Designing a minibinder against a Streptomyces PqqD family chaperone

The chemical problem at this site is that hydrophobic and charged side chains lie close together across both strands and helices. A binder that covers one kind tends to strip water from the other, and a buried polar group is costly unless it finds a new partner. The target is a PqqD family chaperone from lasso peptide biosynthesis in Streptomyces, and the binder is a 68-residue miniprotein. All structures and outcomes here are model predictions, not experimental results.

Target sequence: MRLAQSVSTLDTDDGTVLLHERDGKFYQLNATGSEVLSRLLAGERLPDVVSGIAERSGAVRETVHRDVTALIDRLRGAGLVAP

Starting binder sequence: MLEVEKIEEDGRTVYRVRVRSRDREEVLRQLAEFARKLADELDIEEFVEIDDSALGGGRYLPIRVEFE

Predicted complex (target, then binder):
């Protein structure tokens, strides 16, 4: 997974901000969403990212998997990421 | 340098931000600070929620950025 063309990002103390420069739309991820994006961009596999978050947060793994998948789908639908 | 204009689109308030700087990192930093203040004021909901730990969350803000 990689950032789509024309997307700029900046990591902040509150998470990651993303700007889709072509349409001018601006998105903000909280700290957890920022971690998911960063790990997947670094080449980590989805199951490993999900397991790490579930272990650290104490949340049920299946719930984490569902929410991470939903986040990725929204990022993809917004044109922010590409396979 | 950010120039911000409050406008109405489709019955919603949108903040149009005009950007002339070539320093993309500084622009994103200023946008992030403005967006943080705006989100606090508007109580904008995240589009993804994972219980109280806020896992996997993110949001779209009513900001339209224009580069000149």
């Amino acid at each position: 997974m990689r950032l789509a063309q024309s997307v700029s990002t900046l990591d902040t103390d509150d998470g990651t901000v993303l700007l889709h420069e072509r349409d001018g739309k601006f998105y903000q991820l909280n700290a957890t969403g920022s971690e998911v994006l960063s790990r997947l961009l670094a080449g980590e596999r989805l199951p490993d990212v999900v397991s790490g978050i579930a272990e650290r947060s104490g949340a049920v793994r299946e719930t984490v998997h569902r929410d991470v998948t939903a986040l990725i789908d929204r990022l993809r639908g917004a044109g922010l990421v590409a396979p | 340098m950010l120039e911000v204009e409050k406008i109405e689109e489709d019955g919603r308030t949108v903040y149009r931000v005009r950007v002339r700087s070539r320093d993309r990192e500084e622009v994103l930093r200023q946008l992030a600070e403005f967006a943080r203040k705006l989100a606090d004021e508007l109580d904008i909901e995240e589009f993804v929620e994972i219980d109280d730990s806020a896992l996997g969350g993110g949001r779209y803000l009513p900001i339209r950025v224009e580069f000149e």

Each variant is built on, and compared with, the working design, meaning the best one so far. Substitutions are always in the binder.

1. Carrying Ile63Gln, the modelled complex appears less stable than that of the starting design. Ile63, on binder strand 5, rests against target Phe26, and with glutamine there the binder has no reliable placement. A polar amide is likely a poor partner for the aromatic ring. Ile63 stays.

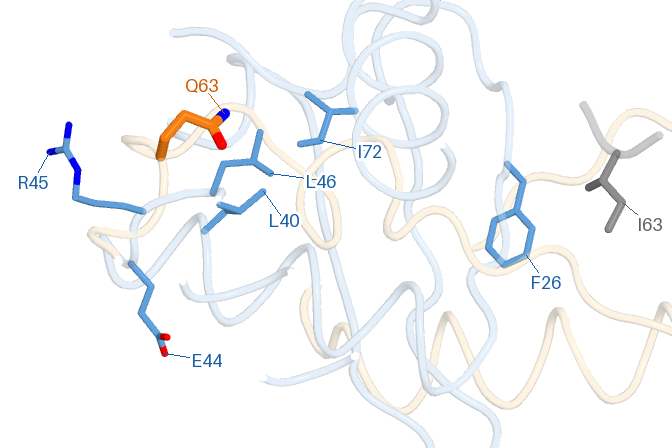
Ile63Gln is laid onto the earlier design's pose near target Phe26, with the old side chain gray, the new one orange and target residues blue. The close-ups each come from a single predicted structure, whose polar contacts are dashed; some don't hold up in repeat predictions, and the text doesn't count them.

2. Here's the takeaway for Ala54Pro with Leu55Tyr: predicted binding improves. In this binder loop, Ala54 only grazes target Asn30 and Thr32, whereas Pro54 makes a backbone hydrogen bond to Thr32. Binder Leu55 lies against target Thr32 and Ile53, while the larger tyrosine covers target Ala59, Thr63, Val64 and Asp67. Nearby, binder Asp51 and Ser53 gain polar contacts as Phe47, Val48 and Ile50 lose packing. The segment seems to reseat as a whole, so neither substitution gets sole credit. Both are kept.

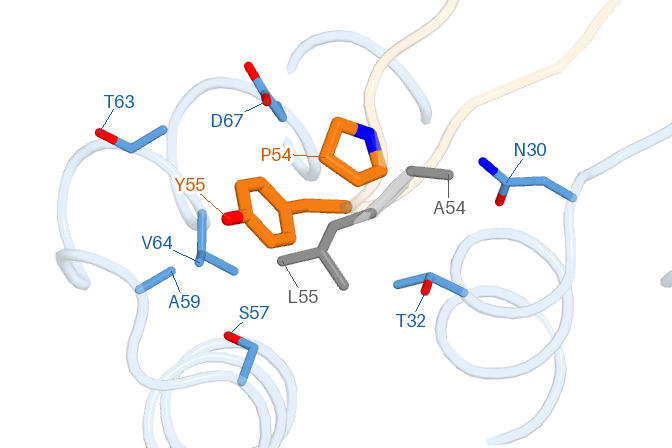
Ala54Pro and Leu55Tyr are shown with target Thr32, Ala59, Thr63, Val64 and Asp67.

3. The Leu31Phe and Ala32Gly variant is predicted to bind less strongly. On binder helix 1, Leu31 meets target Phe26 and Ala32 meets target Val17, but the variant has no dependable binding mode. Phenylalanine may crowd the target ring, and glycine gives up a methyl group and tends to loosen helices. Either could be responsible, and both are dropped.

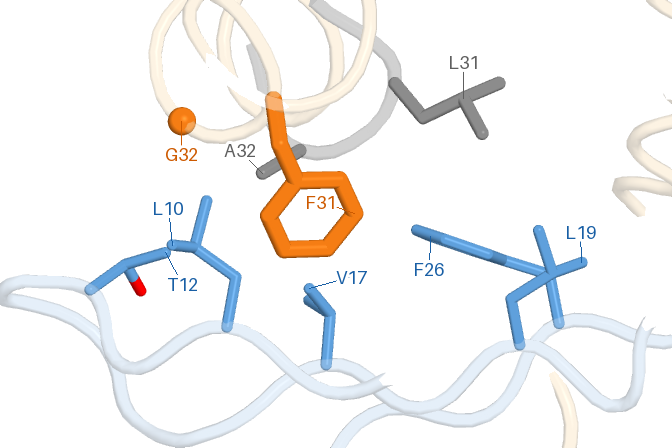
Leu31Phe and Ala32Gly are laid onto the earlier design's pose beside target Val17 and Phe26.

4. With Tyr60Glu and Leu61Met, the modelled complex appears more stable. Glu60, on binder strand 4, lies against target Lys25 and Tyr27 as the tyrosine does. Met61, in the following binder loop, preserves the packing and backbone hydrogen bond with target Phe26. Binder Ile50 also picks up target Tyr27 and Arg74. A carboxylate near lysine or a more flexible hydrophobic side chain might help, but the largely unchanged local contacts don't settle it. Both join the working design.

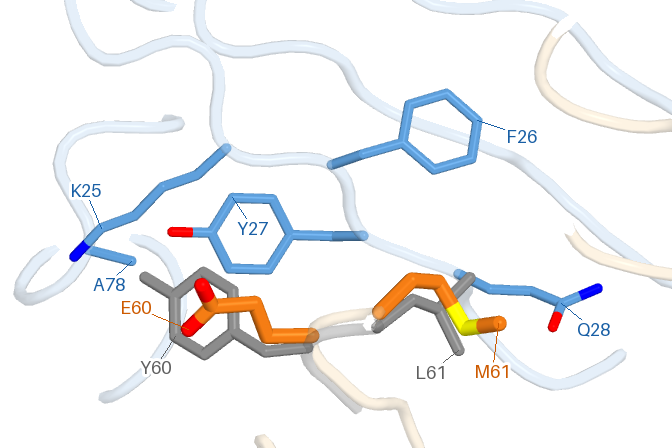
Tyr60Glu and Leu61Met are shown with target Lys25, Phe26 and Tyr27.

5. For Ala35Phe with Arg59Tyr, the takeaway is that predicted binding deteriorates sharply. On binder strand 4, Tyr59 keeps the backbone pairing with target Gln28 but loses arginine's additional hydrogen bond to it. On binder helix 1, Ala35 brushes target Phe26, and the much bigger Phe35 merely brushes target Gln28. Poorly accommodated bulk and the lost bond are both plausible causes. Neither substitution is kept.

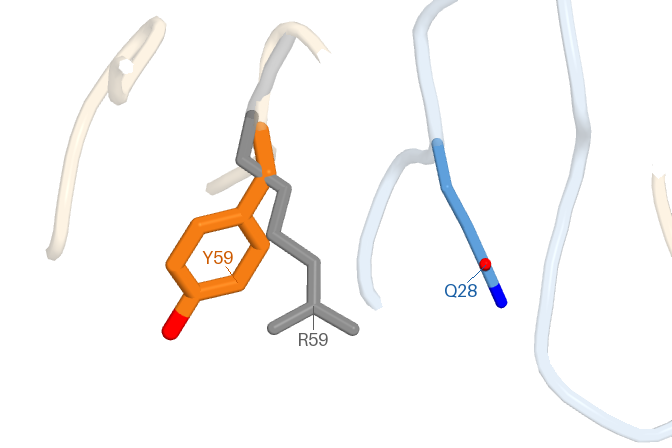
Arg59Tyr is shown beside target Gln28.

6. The Leu28Gln variant is expected to bind less strongly. Leu28, on binder helix 1, spans target Ser8, Thr9, Leu10 and Leu19. Glutamine trades that packing for a hydrogen bond to Ser8, which apparently doesn't pay for the lost hydrophobic contact. Leucine stays.

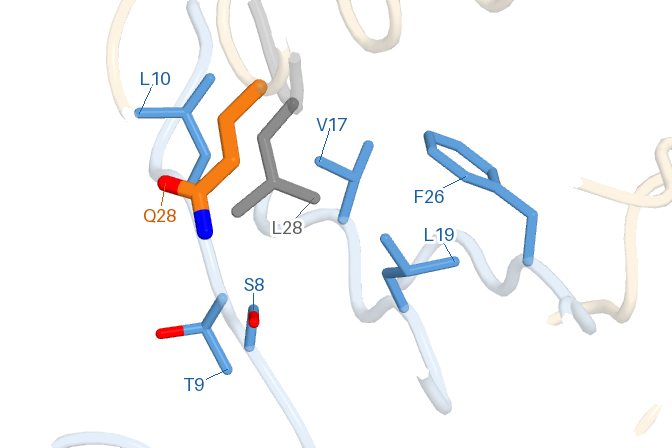
Leu28Gln is shown with target Ser8, Thr9, Leu10 and Leu19.

7. Carrying Leu28Ala, the computed complex appears less stable. Of the patch that leucine covers, alanine reaches only target Leu10, and binder Ala32 loses its contact with target Val17. Together with the glutamine result, this suggests that the position needs both reach and nonpolar character. The working design is unchanged.

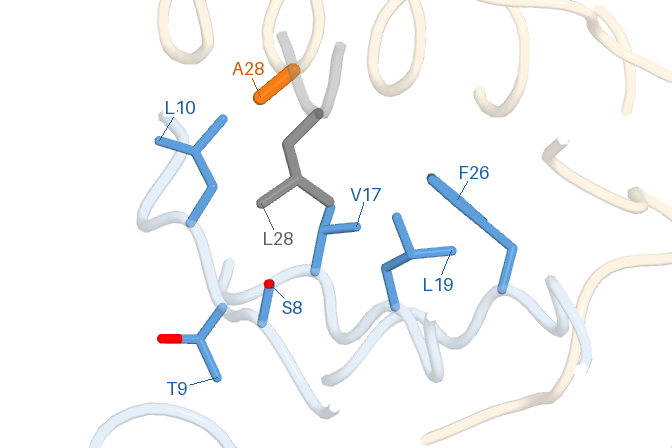
Leu28Ala is shown with target Ser8, Leu10, Val17 and Leu19.

8. Here's the takeaway for Tyr55Val with Glu60Tyr: modelled binding deteriorates. Valine keeps target Val64 and Asp67 and adds Val68, but no longer reaches Ala59 or Thr63. Binder Tyr60 meets target Lys25 and Tyr27 as glutamate does, while binder Ile50 loses the contacts gained in variant 4. The smaller loop side chain may be the cost, though the reversion could contribute. Both are discarded.

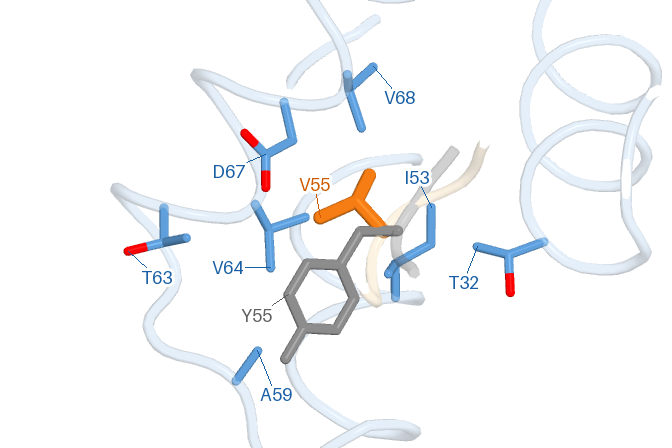
Tyr55Val is shown among target Ala59, Thr63, Val64, Asp67 and Val68.

9. The Leu31Arg and Arg64Ala variant is predicted to bind far less strongly. In the working design, binder Leu31 touches target Phe26, and Arg64 on binder strand 5 lies along target Lys25. The variant can't be placed with confidence. Putting a charge into the hydrophobic cluster around Phe26 is a likely problem, but its effect isn't separated from that of the alanine. Neither is carried forward.

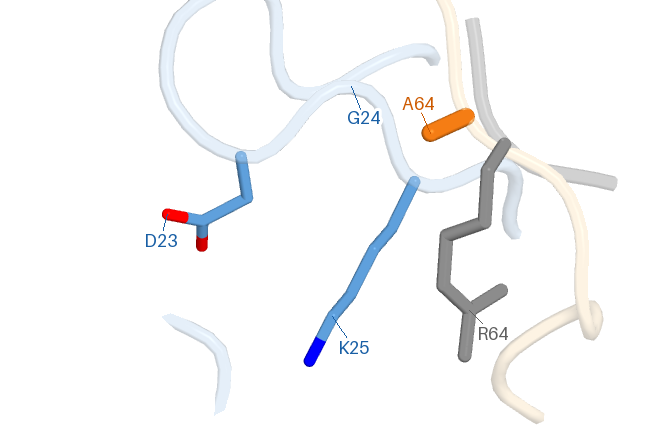
Arg64Ala is shown near target Asp23, Gly24 and Lys25.

10. With Tyr55Leu and Gly58Ser, the modelled complex appears less stable. Leucine settles against target Thr32, Ile53, Asp67 and Val68, leaving tyrosine's contacts with Ala59, Thr63 and Val64. Ser58, on binder strand 4, only skims target Gln28, Leu29, Leu71 and Arg74, so like glycine it makes no firm contact. This again points to tyrosine in the loop, though serine may carry its own penalty. The working design stands.

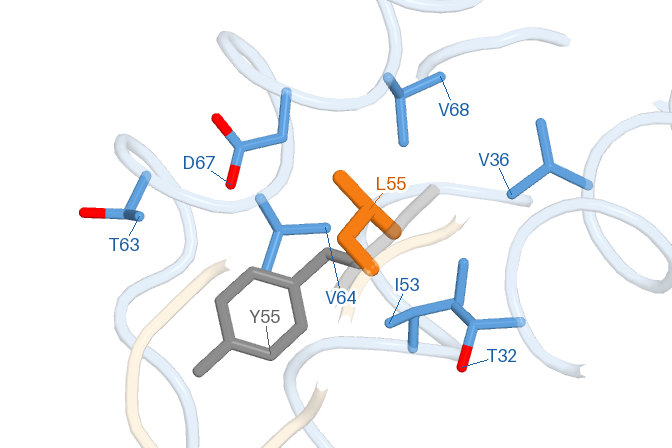
Tyr55Leu is shown with target Thr32, Ile53, Asp67 and Val68.

11. The takeaway for Glu60Ile with Val65Ile is that predicted binding deteriorates greatly. Binder Glu60 normally lies against target Lys25 and Tyr27, while Val65 on binder strand 5 fits against target Leu19 and Gly24 and pairs with the Gly24 backbone. No trustworthy arrangement emerges for the variant. An extra carbon might disturb that close pairing, but the cause remains unresolved. Both are dropped.

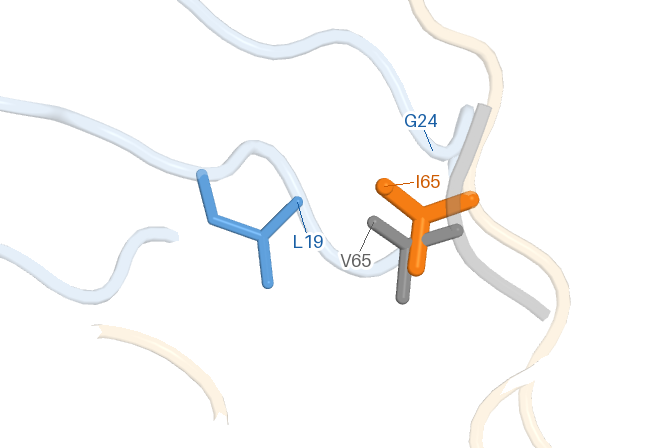
Val65Ile is shown beside target Leu19 and Gly24.

12. The Pro54Asn and Glu60Ser variant is expected to bind about as strongly as the working design. Asparagine loses the backbone hydrogen bond to target Thr32, and serine keeps target Tyr27 but not Lys25. Binder Ser53 also loses its bond to target Asp67, while binder Ala35 closes onto target Phe26. Neither proline nor glutamate seems essential, but with no gain, both stay.

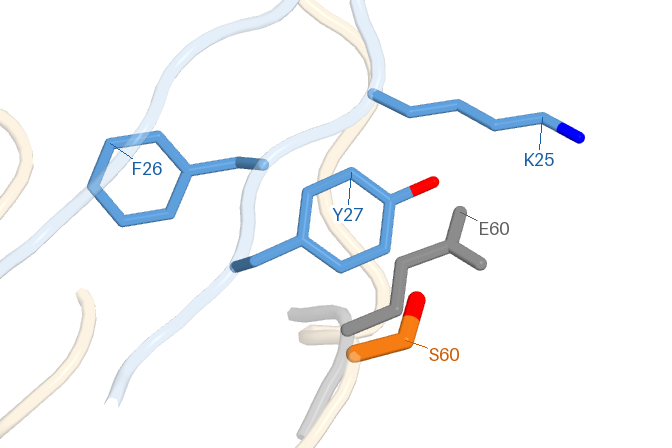
Glu60Ser is shown with target Lys25, Phe26 and Tyr27.

13. Carrying Glu25Arg, the computed complex appears more stable. On binder helix 1, glutamate hardly reaches target Leu10, whereas arginine lies against it. Arginine's longer aliphatic stem can plausibly cover the leucine while its charge stays in water. The gain comes even though binder Ile50 loses target Tyr27 and Arg74, and binder Tyr55 loses target Ala59. Arg25 joins the working design.

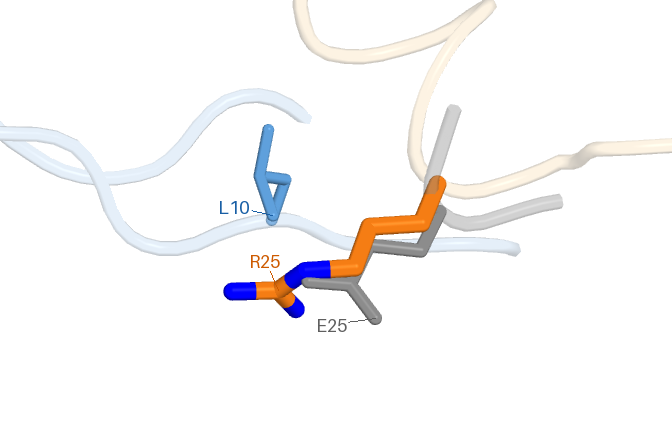
Glu25Arg is shown beside target Leu10.

14. Here's the takeaway for Arg24Met with Gly58Ile: predicted binding improves. Met24, on binder helix 1, still touches target Glu21 but gives up the salt bridge. Where binder Gly58 only grazes the surface, isoleucine nestles among target Tyr27, Leu29, Leu71 and Arg74, and binder Asp51 forms a salt bridge with that arginine. Filling this space between the target's strand and helix is an attractive explanation, although methionine may contribute too. Both are kept.

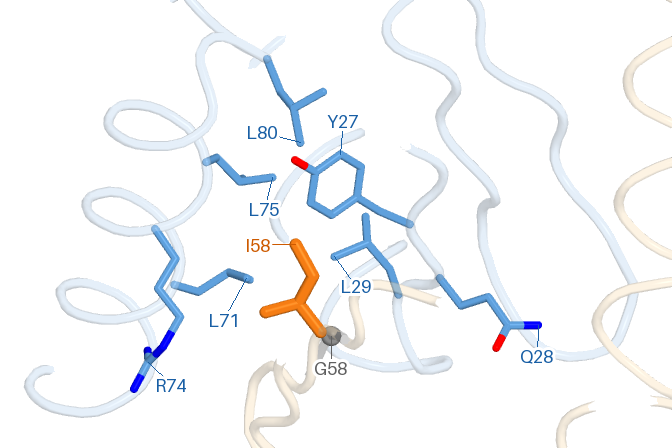
Gly58Ile is shown among target Tyr27, Leu29, Leu71 and Arg74.

15. The Met24Arg and Arg64Glu variant is predicted to bind less strongly. The salt bridge to target Glu21 returns, but binder Arg25 comes off target Leu10. Binder position 64 scarcely touches target Gly24 with either side chain. The lost packing or the charge reversal may be to blame, and the restored salt bridge evidently doesn't compensate. Met24 and Arg64 stay in the binder.

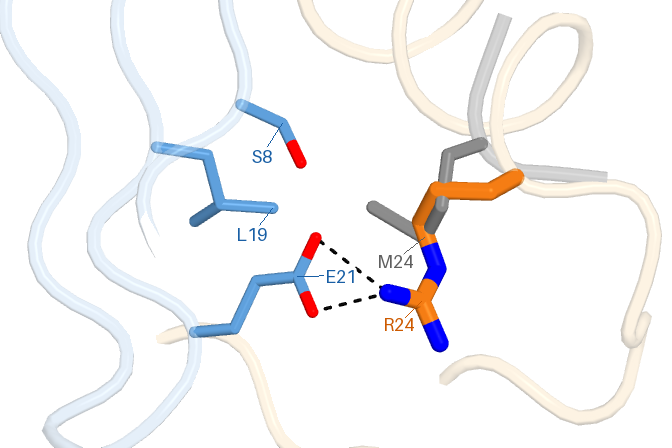
Met24Arg is shown with target Ser8, Leu19 and Glu21.

16. With Ile63Phe, the modelled complex appears about as stable as before. Phenylalanine takes over isoleucine's contact with target Phe26, while binder Ala35 loses its own. Set beside the glutamine in variant 1, this suggests that hydrophobicity matters more here than exact shape. Isoleucine is retained.

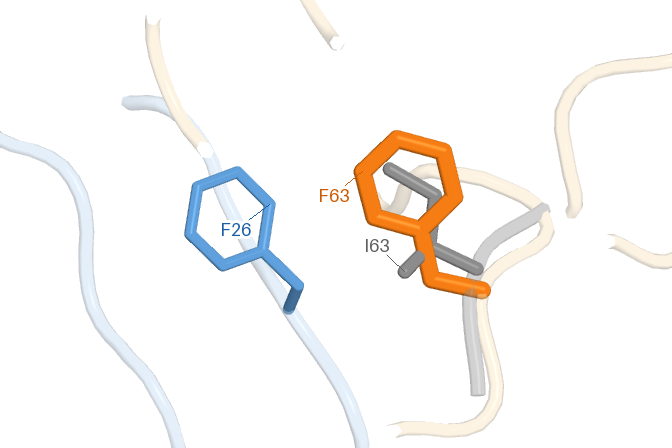
Ile63Phe is shown beside target Phe26.

17. For Ser53Ala, the takeaway is that predicted binding holds steady. In this binder loop, alanine keeps the backbone hydrogen bond to target Asn30 and the packing against target Asp67, but loses serine's hydrogen bond to Asp67. Binder Tyr55 gains contact with target Thr32 and a backbone bond to Asp67, so the hydroxyl may be either dispensable or compensated for. Serine stays.

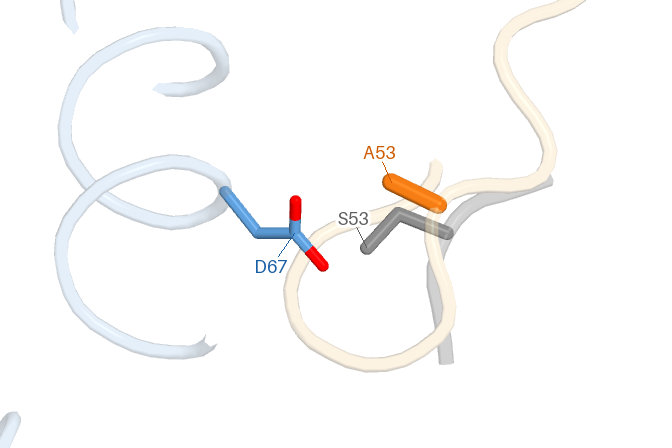
Ser53Ala is shown beside target Asp67.

The best design overall is variant 14, which carries Arg24Met, Glu25Arg, Ala54Pro, Leu55Tyr, Gly58Ile, Tyr60Glu and Leu61Met. It is predicted to bind far better than the starting design, and its interface is modelled with confidence.

Final binder sequence: MLEVEKIEEDGRTVYRVRVRSRDMREVLRQLAEFARKLADELDIEEFVEIDDSPYGGIREMPIRVEFE

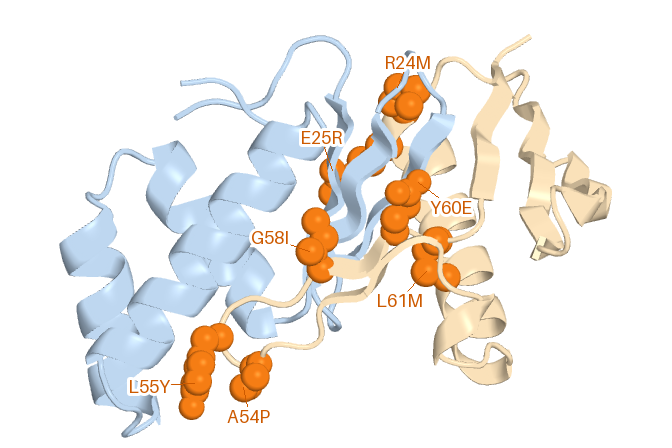
The whole final complex is shown with the target pale blue, the binder pale orange and the side chains that differ from the start as orange spheres.

So what does this target want? The predictions favor backbone pairing surrounded by well-fitted hydrophobic side chains. Binder Gly57, Arg59, Met61 and Val65 pair with the backbones of target Asn30, Gln28, Phe26 and Gly24, respectively. Binder Leu31, Ala35, Met61 and Ile63 gather around target Phe26, with phenylalanine also tolerated at 63. On binder helix 1, the clearest preferences are leucine at 28 and arginine over glutamate at 25, both reaching target Leu10. Toward the target's helices, the favored binder has tyrosine at 55 and isoleucine at 58, although these, like methionine at 24, are only tested alongside other substitutions.

Polar side chains look more negotiable. Binder Arg36 and Asp51 form salt bridges with target Asp14 and Arg74 but are never varied, while the salt bridge from binder position 24 and the hydroxyl at 53 appear dispensable. The predictions argue against glutamine at binder positions 28 and 63, and against shrinking 28 to alanine. More tentatively, because the evidence comes from paired substitutions, they warn against charge or added bulk at 31, glycine at 32, aromatic rings at 35 and 59, smaller aliphatic residues at 55, and isoleucine at 60 or 65.